A minibinder for Drosophila maleylacetoacetate isomerase 2

Target, the GST C-terminal domain of probable maleylacetoacetate isomerase 2 from Drosophila melanogaster: DVHKRAKVREIVEIICSGIQPLQNLIVLIHVGEEKKKEWAQHWITRGFRAVEKALSTSAGKYCVGDEISMADCCLVPQVFNARRFHVDLRPYPIILRIDRELESNPAFRAAHPSNQPDCPP

Starting binder, 70 residues: GPRYTRFVDRDGNRYVAIYRPPPRRSEALRPFFELIARILDADSVDDIPDEVIDRIFGSYGYYQTVRRLQ

This is the structural model for those sequences.
């Protein structure tokens, strides 16, 4: 379905082009220890506002309808990173619902960093 | 394999960032890589493009470390 593929790409690009590069570890070191939390929070919040808006028209059980897509594969890691930087997620109920829905999925559980033996703090 | 990026901060300190993406055949990550392969309609996890792995795992930060150079 070409329309569904376009929605998946839209969400993936918001996350992977609009959030991920700006909260990259190299950028955070350049910004400095004192400012890195606020910097990460700013860009994550801005991106999640856009993702939530896109999901308001695309979401079913998952990001785009009822089948897991690349949008879900990108969203879940970004929610983990948002929590790492203490972003308030309460404004993003669709993001939270989908993250919770995927929490019990064996594939996503396997990928979660807290389940890795050498996960850094 | 690992990728290296050297950079310098505002004070002149030199660093190397080391990115070690997870191996496609990781037993711990197997269910996730198999899901990705299925979504992409790939024949195996070995056929997942590197840029897909980088986009997904880039948010975790877990697979990148930074070392200050002397």
């Amino acid at each position: 379905d070409v329309h569904k593929r376009a929605k998946v790409r839209e969400i993936v690009e918001i996350i992977c082009s609009g959030i991920q590069p700006l909260q990259n570890l190299i950028v955070l070191i350049h910004v400095g220890e004192e400012k890195k939390k606020e910097w990460a929070q700013h860009w994550i919040t801005r991106g999640f506002r856009a993702v939530e808006k896109a999901l308001s028209t695309s979401a079913g059980k998952y990001c785009v309808g009822d089948e897991i897509s690349m949008a879900d594969c990108c969203l879940v890691p970004q929610v983990f990173n948002a929590r790492r930087f203490h972003v308030d997620l309460r404004p993003y109920p669709i993001i939270l619902r989908i993250d919770r829905e995927l929490e019990s999925n064996p594939a996503f559980r396997a990928a979660h960093p807290s389940n890795q033996p050498d996960c850094p703090p | 394999g690992p990728r290296y990026t050297r950079f310098v901060d505002r004070d002149g300190n030199r660093y190397v960032a080391i990115y070690r993406p997870p191996p496609r055949r990781s037993e711990a990550l197997r269910p996730f890589f198999e899901l990705i392969a299925r979504i992409l309609d790939a024949d195996s996890v070995d056929d997942i493009p590197d840029e897909v792995i980088d986009r997904i795992f880039g948010s975790y930060g877990y697979y990148q470390t930074v070392r200050r150079l002397q």

The site is mostly helical. The binder's strands cover target Leu25, Ile26 and Ile29, its first helix lies against target Ile68 to Cys73 and Ala107 to Ala111, and its second meets target Glu13 to Gln20, Pro77 and Gln78. All structures and outcomes here are model predictions, and none comes from an experiment. Each variant changes the binder and is compared with the reference, the best design so far.

1. Problem: In the first helix, Pro31 touches target Ala107 and Ala110, and Leu35 touches target Ile68, Ala107 and Phe108. What do p.Pro31His and p.Leu35Gly do? Solution: The pair is predicted to be neutral, and the reference stands. His31 only grazes the target and Gly35 has no lasting contact. Small gains elsewhere, including Val52 against target Met70, may compensate.

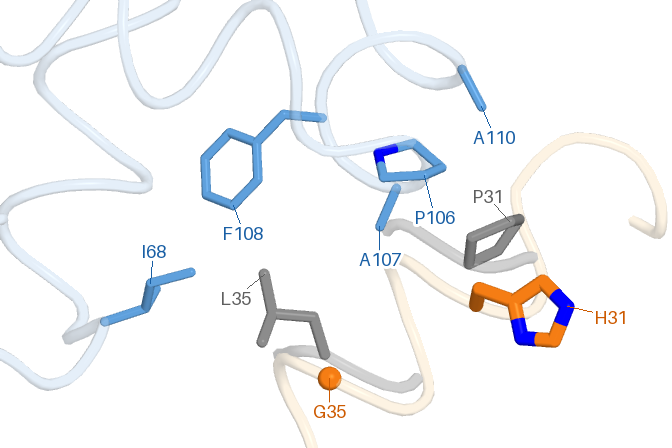
Changes p.Pro31His and p.Leu35Gly by target Ile68, Ala107 and Phe108, with old side chains gray, new ones orange and target residues blue. Each close-up shows one of several predicted models, with close polar atoms joined by dashes; the text counts only contacts that most of the models share.

2. Problem: Loop residue Tyr62 lies against target Gln116 and Cys119, hydrogen-bonding to the latter's backbone. How does p.Tyr62Asn fare? Solution: Predicted binding is stronger, making this the reference. Asn62 rests on target Pro113, while binder Arg10 gains hydrogen bonds to the backbone of target His30 and Val31. The smaller residue may let the binder settle better.

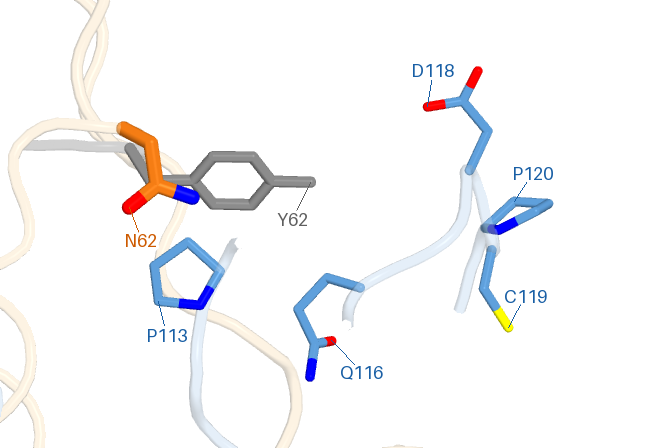
Change p.Tyr62Asn near target Pro113, Gln116 and Cys119.

3. Problem: Second-helix Arg55 forms a salt bridge with target Glu13, hydrogen-bonds to target Ser17 and Gln20, and touches target Cys16. Strand residue Val66 touches target Leu25 and Ile29. What follows from p.Arg55His with p.Val66Thr? Solution: The variant scores below the reference and is dropped. His55 keeps only the Cys16 contact, Thr66 only Ile29. Losing arginine's reach and charge is a plausible cause, though neither change is isolated.

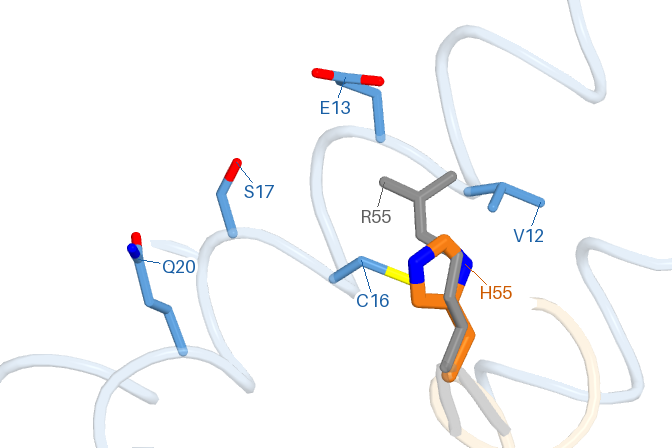
Change p.Arg55His beside target Glu13, Cys16 and Ser17.

4. Problem: In the first helix, Ala28 grazes target Ala110 and Gln116, and Ile39 sits on target Ile68, Ser69 and Met70. What of p.Ala28Met with p.Ile39Asn? Solution: Together they are predicted to be strongly deleterious and are discarded. Met28 reaches target Gln116 and Pro117, but Asn39 loses Ile68. A polar amide probably suits this largely nonpolar patch poorly, although Met28 could also contribute.

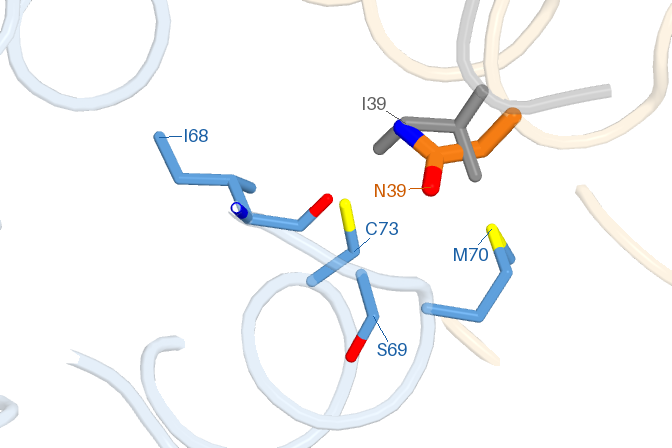
Change p.Ile39Asn beside target Ile68, Ser69 and Met70.

5. Problem: Second-helix Ile56 touches target Met70 and Cys73, and Val66 touches target Leu25 and Ile29. How do p.Ile56Val and p.Val66Ala compare? Solution: They are predicted to be beneficial, and both enter the reference. Val56 retains Cys73, Ala66 retains Leu25, and binder Gln64 gains a hydrogen bond to target Asn24. Trimming bulk may allow a closer fit, but the credit cannot be divided.

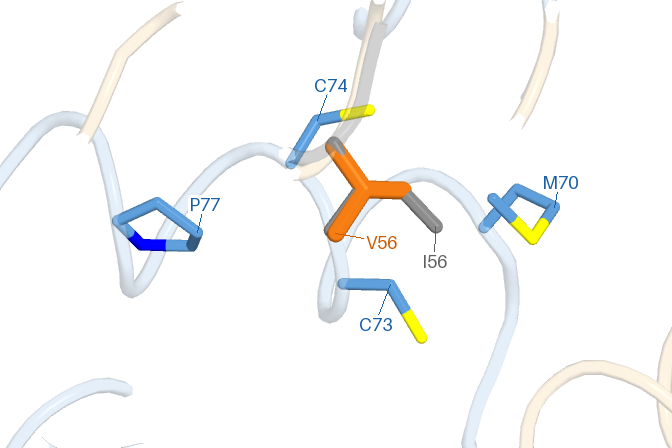
Change p.Ile56Val near target Met70 and Cys73.

6. Problem: First-helix Phe32 nestles among target Cys73, Ala107, Phe108 and Ala111, while Ala66 touches target Leu25. What happens with p.Phe32Asp and p.Ala66Leu? Solution: Predicted binding is far weaker, so neither is kept. The binder cannot be placed reliably, leaving its new contacts unknown. Burying a charge in a hydrophobic pocket is likely costly, and Leu66 may add crowding.

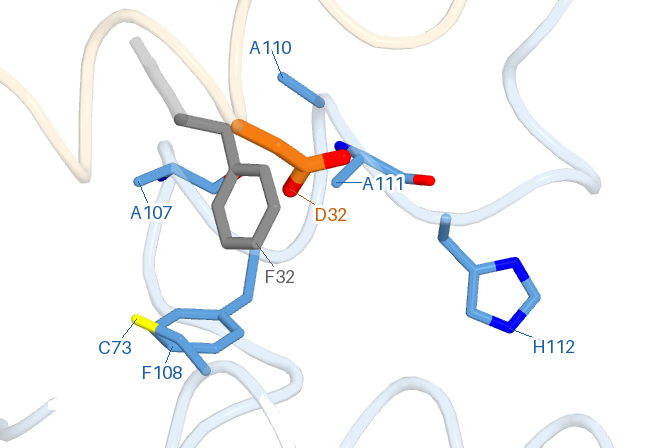
Change p.Phe32Asp, overlaid on the reference pose, among target Cys73, Ala107, Phe108 and Ala111.

7. Problem: Loop residue Arg10 touches target His30, and strand residue Gln64 hydrogen-bonds to target Asn24 and touches target Leu25. What is the effect of p.Arg10Ala with p.Gln64Ser? Solution: The variant scores far below the reference and is set aside. Ala10 has no stable contact and Ser64 just brushes Leu25. Either shortened side chain could be responsible.

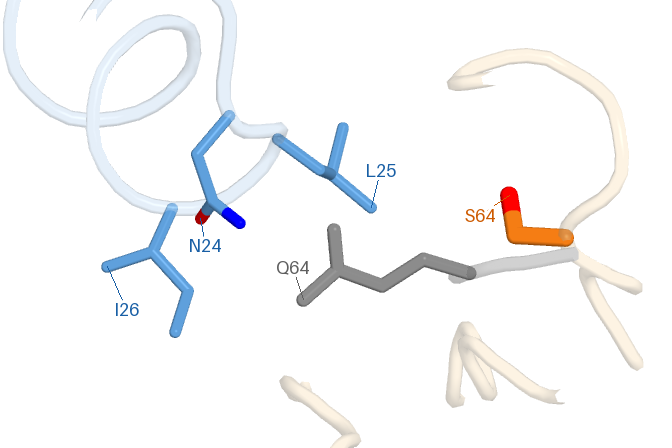
Change p.Gln64Ser, made with p.Arg10Ala, near target Asn24 and Leu25.

8. Problem: Gln64 again starts against target Asn24 and Leu25. What does p.Gln64Ser do alone? Solution: It is predicted to be very harmful and is not adopted. Serine seems too short, missing Asn24 and scarcely reaching Leu25. This suffices to explain the previous result, leaving the effect of p.Arg10Ala unknown.

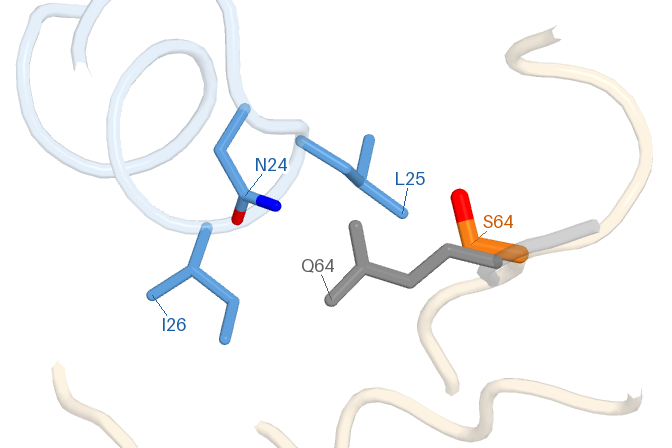
Change p.Gln64Ser alone, near target Asn24, Leu25 and Ile26.

9. Problem: Phe32 occupies the pocket of target Cys73, Ala107, Phe108 and Ala111, and Gln64 meets target Asn24 and Leu25. How do p.Phe32Tyr and p.Gln64Lys fare? Solution: They are predicted to be harmless but no real gain, so the reference stays. Tyr32 preserves most ring contacts and hydrogen-bonds to the Cys73 backbone. Lys64 loses the Asn24 bond but still covers Leu25, suggesting that length matters more here than that bond.

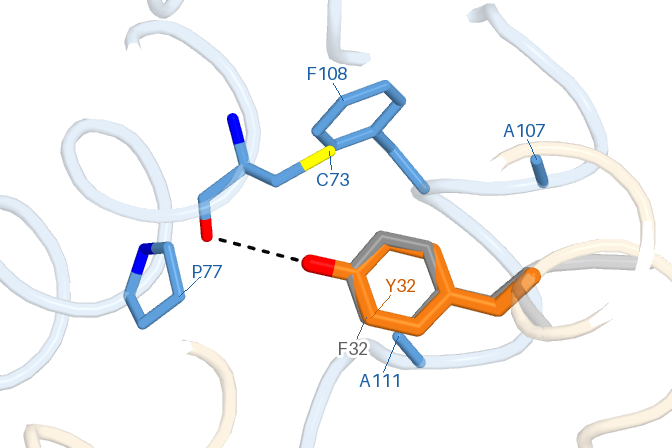
Change p.Phe32Tyr among target Cys73, Ala107, Phe108 and Ala111.

10. Problem: Asn62 now lightly touches target Arg84 and Pro113, and Ala66 rests on target Leu25. What do p.Asn62Asp and p.Ala66Ile bring? Solution: The pair is predicted to weaken binding greatly and is dropped. Yet Asp62 forms a salt bridge with Arg84, and Ile66 adds target Ile29. These contacts do not explain the loss.

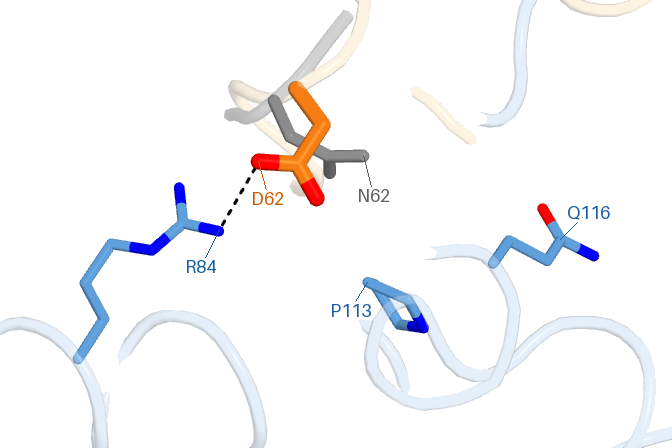
Change p.Asn62Asp near target Arg84 and Pro113.

11. Problem: Second-helix Ser59 hydrogen-bonds to target Gln20 and Gln78, touches target Pro77, and bonds through its backbone to target Asn81. Loop residue Gly61 grazes target Asn81 and Arg84. What results from p.Ser59Leu with p.Gly61Glu? Solution: This variant scores above the reference and replaces it. Leu59 keeps the backbone bond and fits against target Ile15, Gln20, Cys74 and Pro77, while Glu61 forms a salt bridge with Arg84. Hydrophobic filling, charge pairing or both probably outweigh the lost hydrogen bonds.

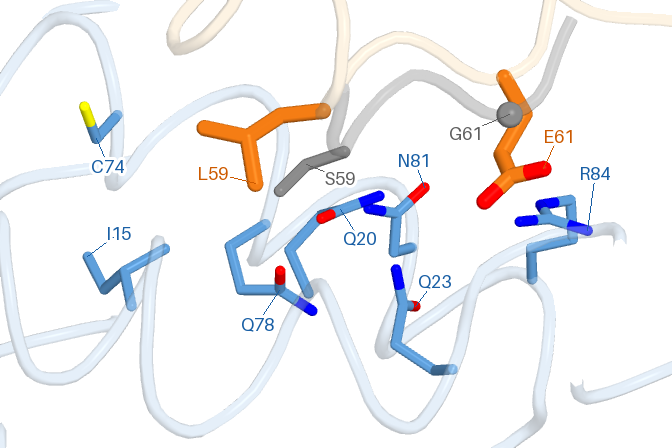
Changes p.Ser59Leu and p.Gly61Glu near target Ile15, Gln20, Cys74 and Arg84.

12. Problem: Strand residue Tyr15 touches target Ile29, whereas loop residue Tyr63 has no regular target contact. What about p.Tyr15Ser with p.Tyr63Asn? Solution: They are predicted to be highly deleterious and are not kept. The binder shifts: Asn63 meets target Asn24 and Leu25, Ser15 loses contact, and Thr5, Phe7 and Ala17 all leave target Ile26. One or both tyrosines may hold the strands in position.

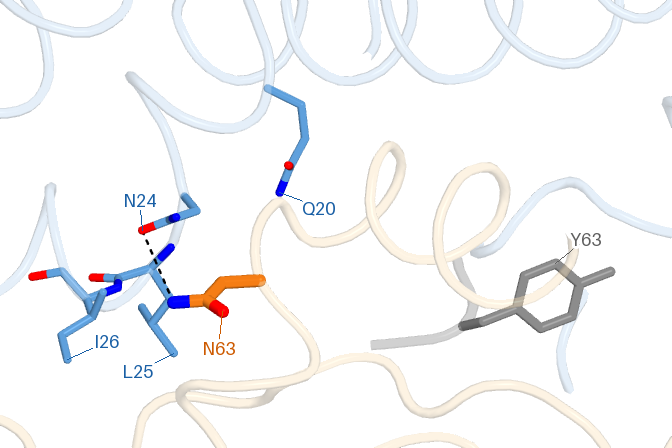
Change p.Tyr63Asn, with the old binder overlaid on the new pose, near target Asn24, Leu25 and Ile26.

13. Problem: Tyr63 makes no persistent contact with the target. What does p.Tyr63Met do? Solution: Predicted binding is weaker, and tyrosine stays. Met63 merely skims target Gln116. The contacts offer no clear explanation, though the ring may support the binder's own structure.

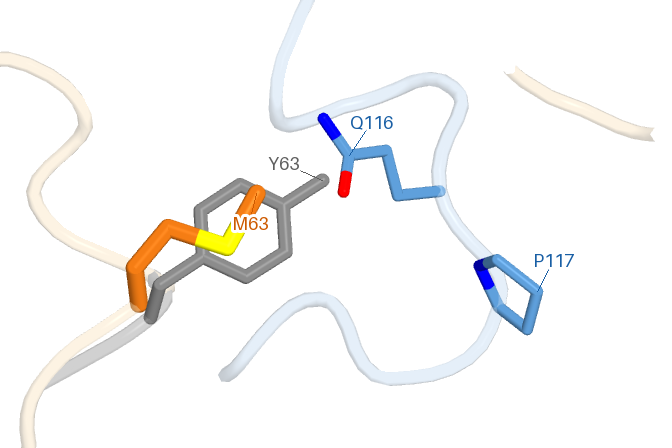
Change p.Tyr63Met near target Gln116 and Pro117.

14. Problem: First-helix Leu29 lies on target Ala111. How does p.Leu29Ala perform? Solution: It is predicted to weaken binding sharply, so leucine remains. Ala29 only brushes target Ala110 and Gln116, and binder Tyr60 also loses Ala111. Leucine probably supplies the nonpolar bulk that seats this region.

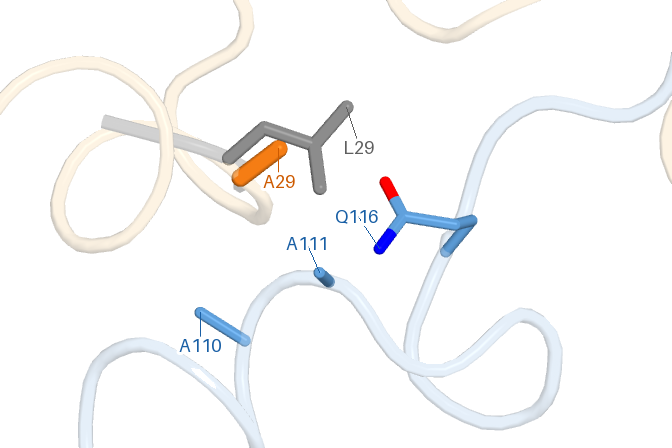
Change p.Leu29Ala near target Ala110, Ala111 and Gln116.

15. Problem: Strand residue Thr65 grazes target Leu25. What is the effect of p.Thr65Asp? Solution: The change is predicted to be neutral and is not carried forward. Asp65 makes the same marginal contact, so this position is probably exposed enough to tolerate a charge.

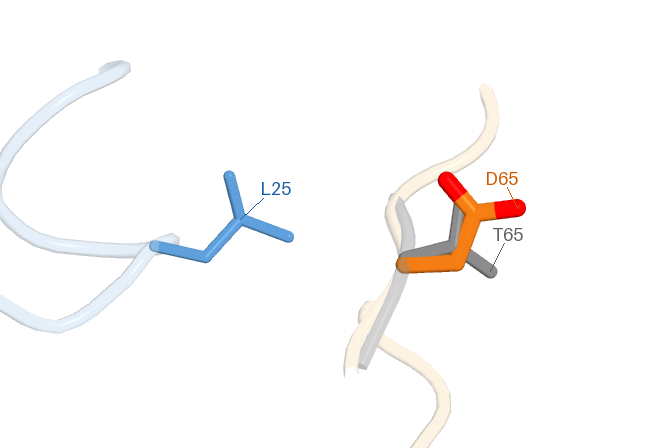
Change p.Thr65Asp near target Leu25.

16. Problem: Strand residue Phe7 covers target Ile26 and Ile29. What follows from p.Phe7Arg? Solution: The variant scores far below the reference, which is retained. Arg7 holds no steady contact, probably because a flexible, charged side chain cannot replace a ring on two isoleucines.

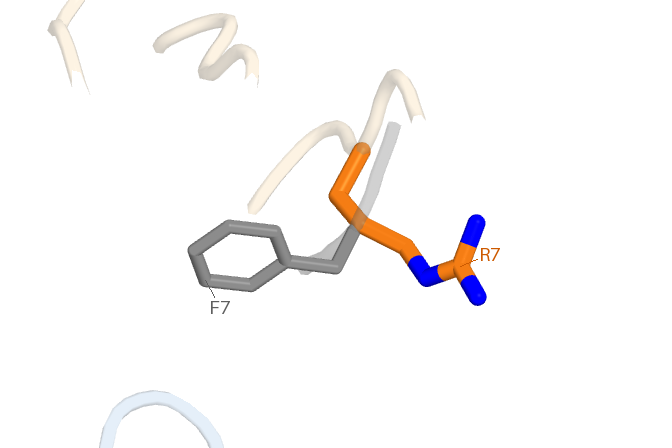
Change p.Phe7Arg, with the old binder overlaid on the new pose and no target residue close enough to draw.

17. Problem: Arg10 hydrogen-bonds to the backbone of target Val31, and Leu29 touches target Ala111. How do p.Arg10Asn and p.Leu29Lys fare? Solution: The pair is predicted to be severely harmful and is discarded. Asn10 loses contact, and Lys29 only skims target Ala110, Ala111 and His112. As with alanine, losing leucine's packing could suffice, though Asn10 may add to the cost.

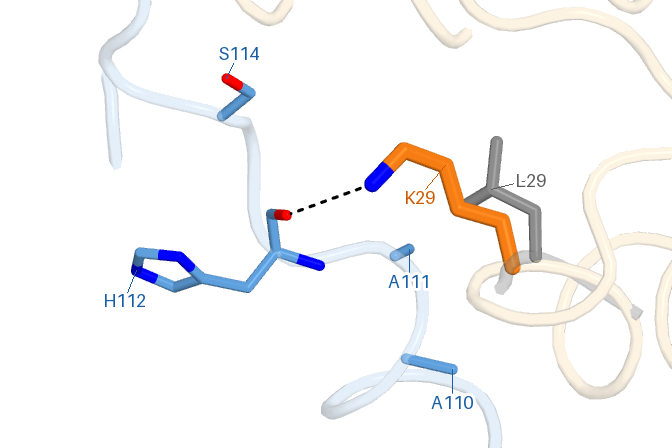
Change p.Leu29Lys near target Ala110, Ala111 and His112.

18. Problem: First-helix Leu40 touches target Met70, and Leu59 sits among target Ile15, Gln20, Cys74 and Pro77. What do p.Leu40Phe and p.Leu59Phe do? Solution: Predicted binding is much weaker, and both leucines stay. Phe40 keeps Met70, while Phe59 exchanges Cys74 for target Cys16 and Gln78. Binder Tyr60 loses target Ala111 and Asn62 loses target Pro113, suggesting that one or both rings are too bulky.

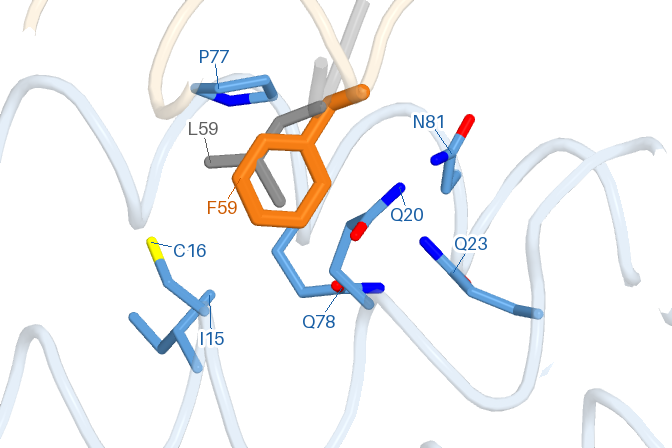
Change p.Leu59Phe among target Ile15, Cys16, Gln20, Pro77 and Gln78.

The best design comes from variant 11 and carries p.Ile56Val, p.Ser59Leu, p.Gly61Glu, p.Tyr62Asn and p.Val66Ala. It scores far above the start, with a confidently predicted interface.

Final binder: GPRYTRFVDRDGNRYVAIYRPPPRRSEALRPFFELIARILDADSVDDIPDEVIDRVFGLYENYQTARRLQ

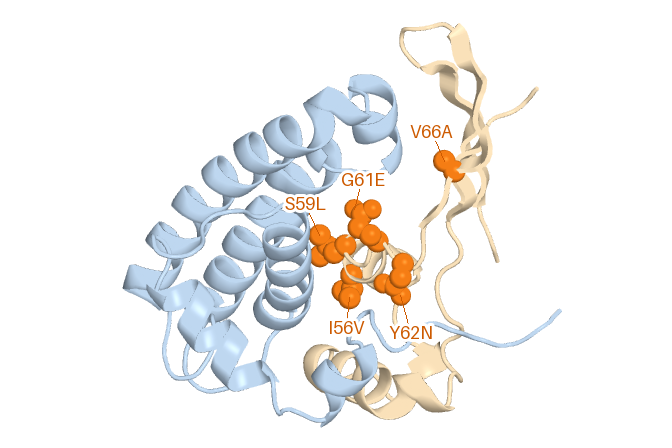
The final complex, with the target pale blue, the binder pale orange and side chains that differ from the start as orange spheres.

For this target, the predictions favor hydrophobic anchors: Phe7 and Tyr15 over target Ile26 and Ile29, Leu29 on target Ala111, an aromatic residue at 32 beside target Phe108, Ile39 by target Ile68, and Leu59 against target Ile15 and Pro77. Around these, they favor Arg55 opposite target Glu13 and Glu61 opposite target Arg84. Support is clearest for Phe7 and Leu29, since the others change only in pairs.

The predictions also favor asparagine over tyrosine at binder position 62, tyrosine at 63, a long side chain at 64 despite its lack of steady final contacts, and, tentatively, small residues at 56 and 66. Positions 31, 35 and 65 appear tolerant. The predictions argue against charging or shrinking the hydrophobic anchors, enlarging 40 and 59 together, and assuming that more contacts make a better design.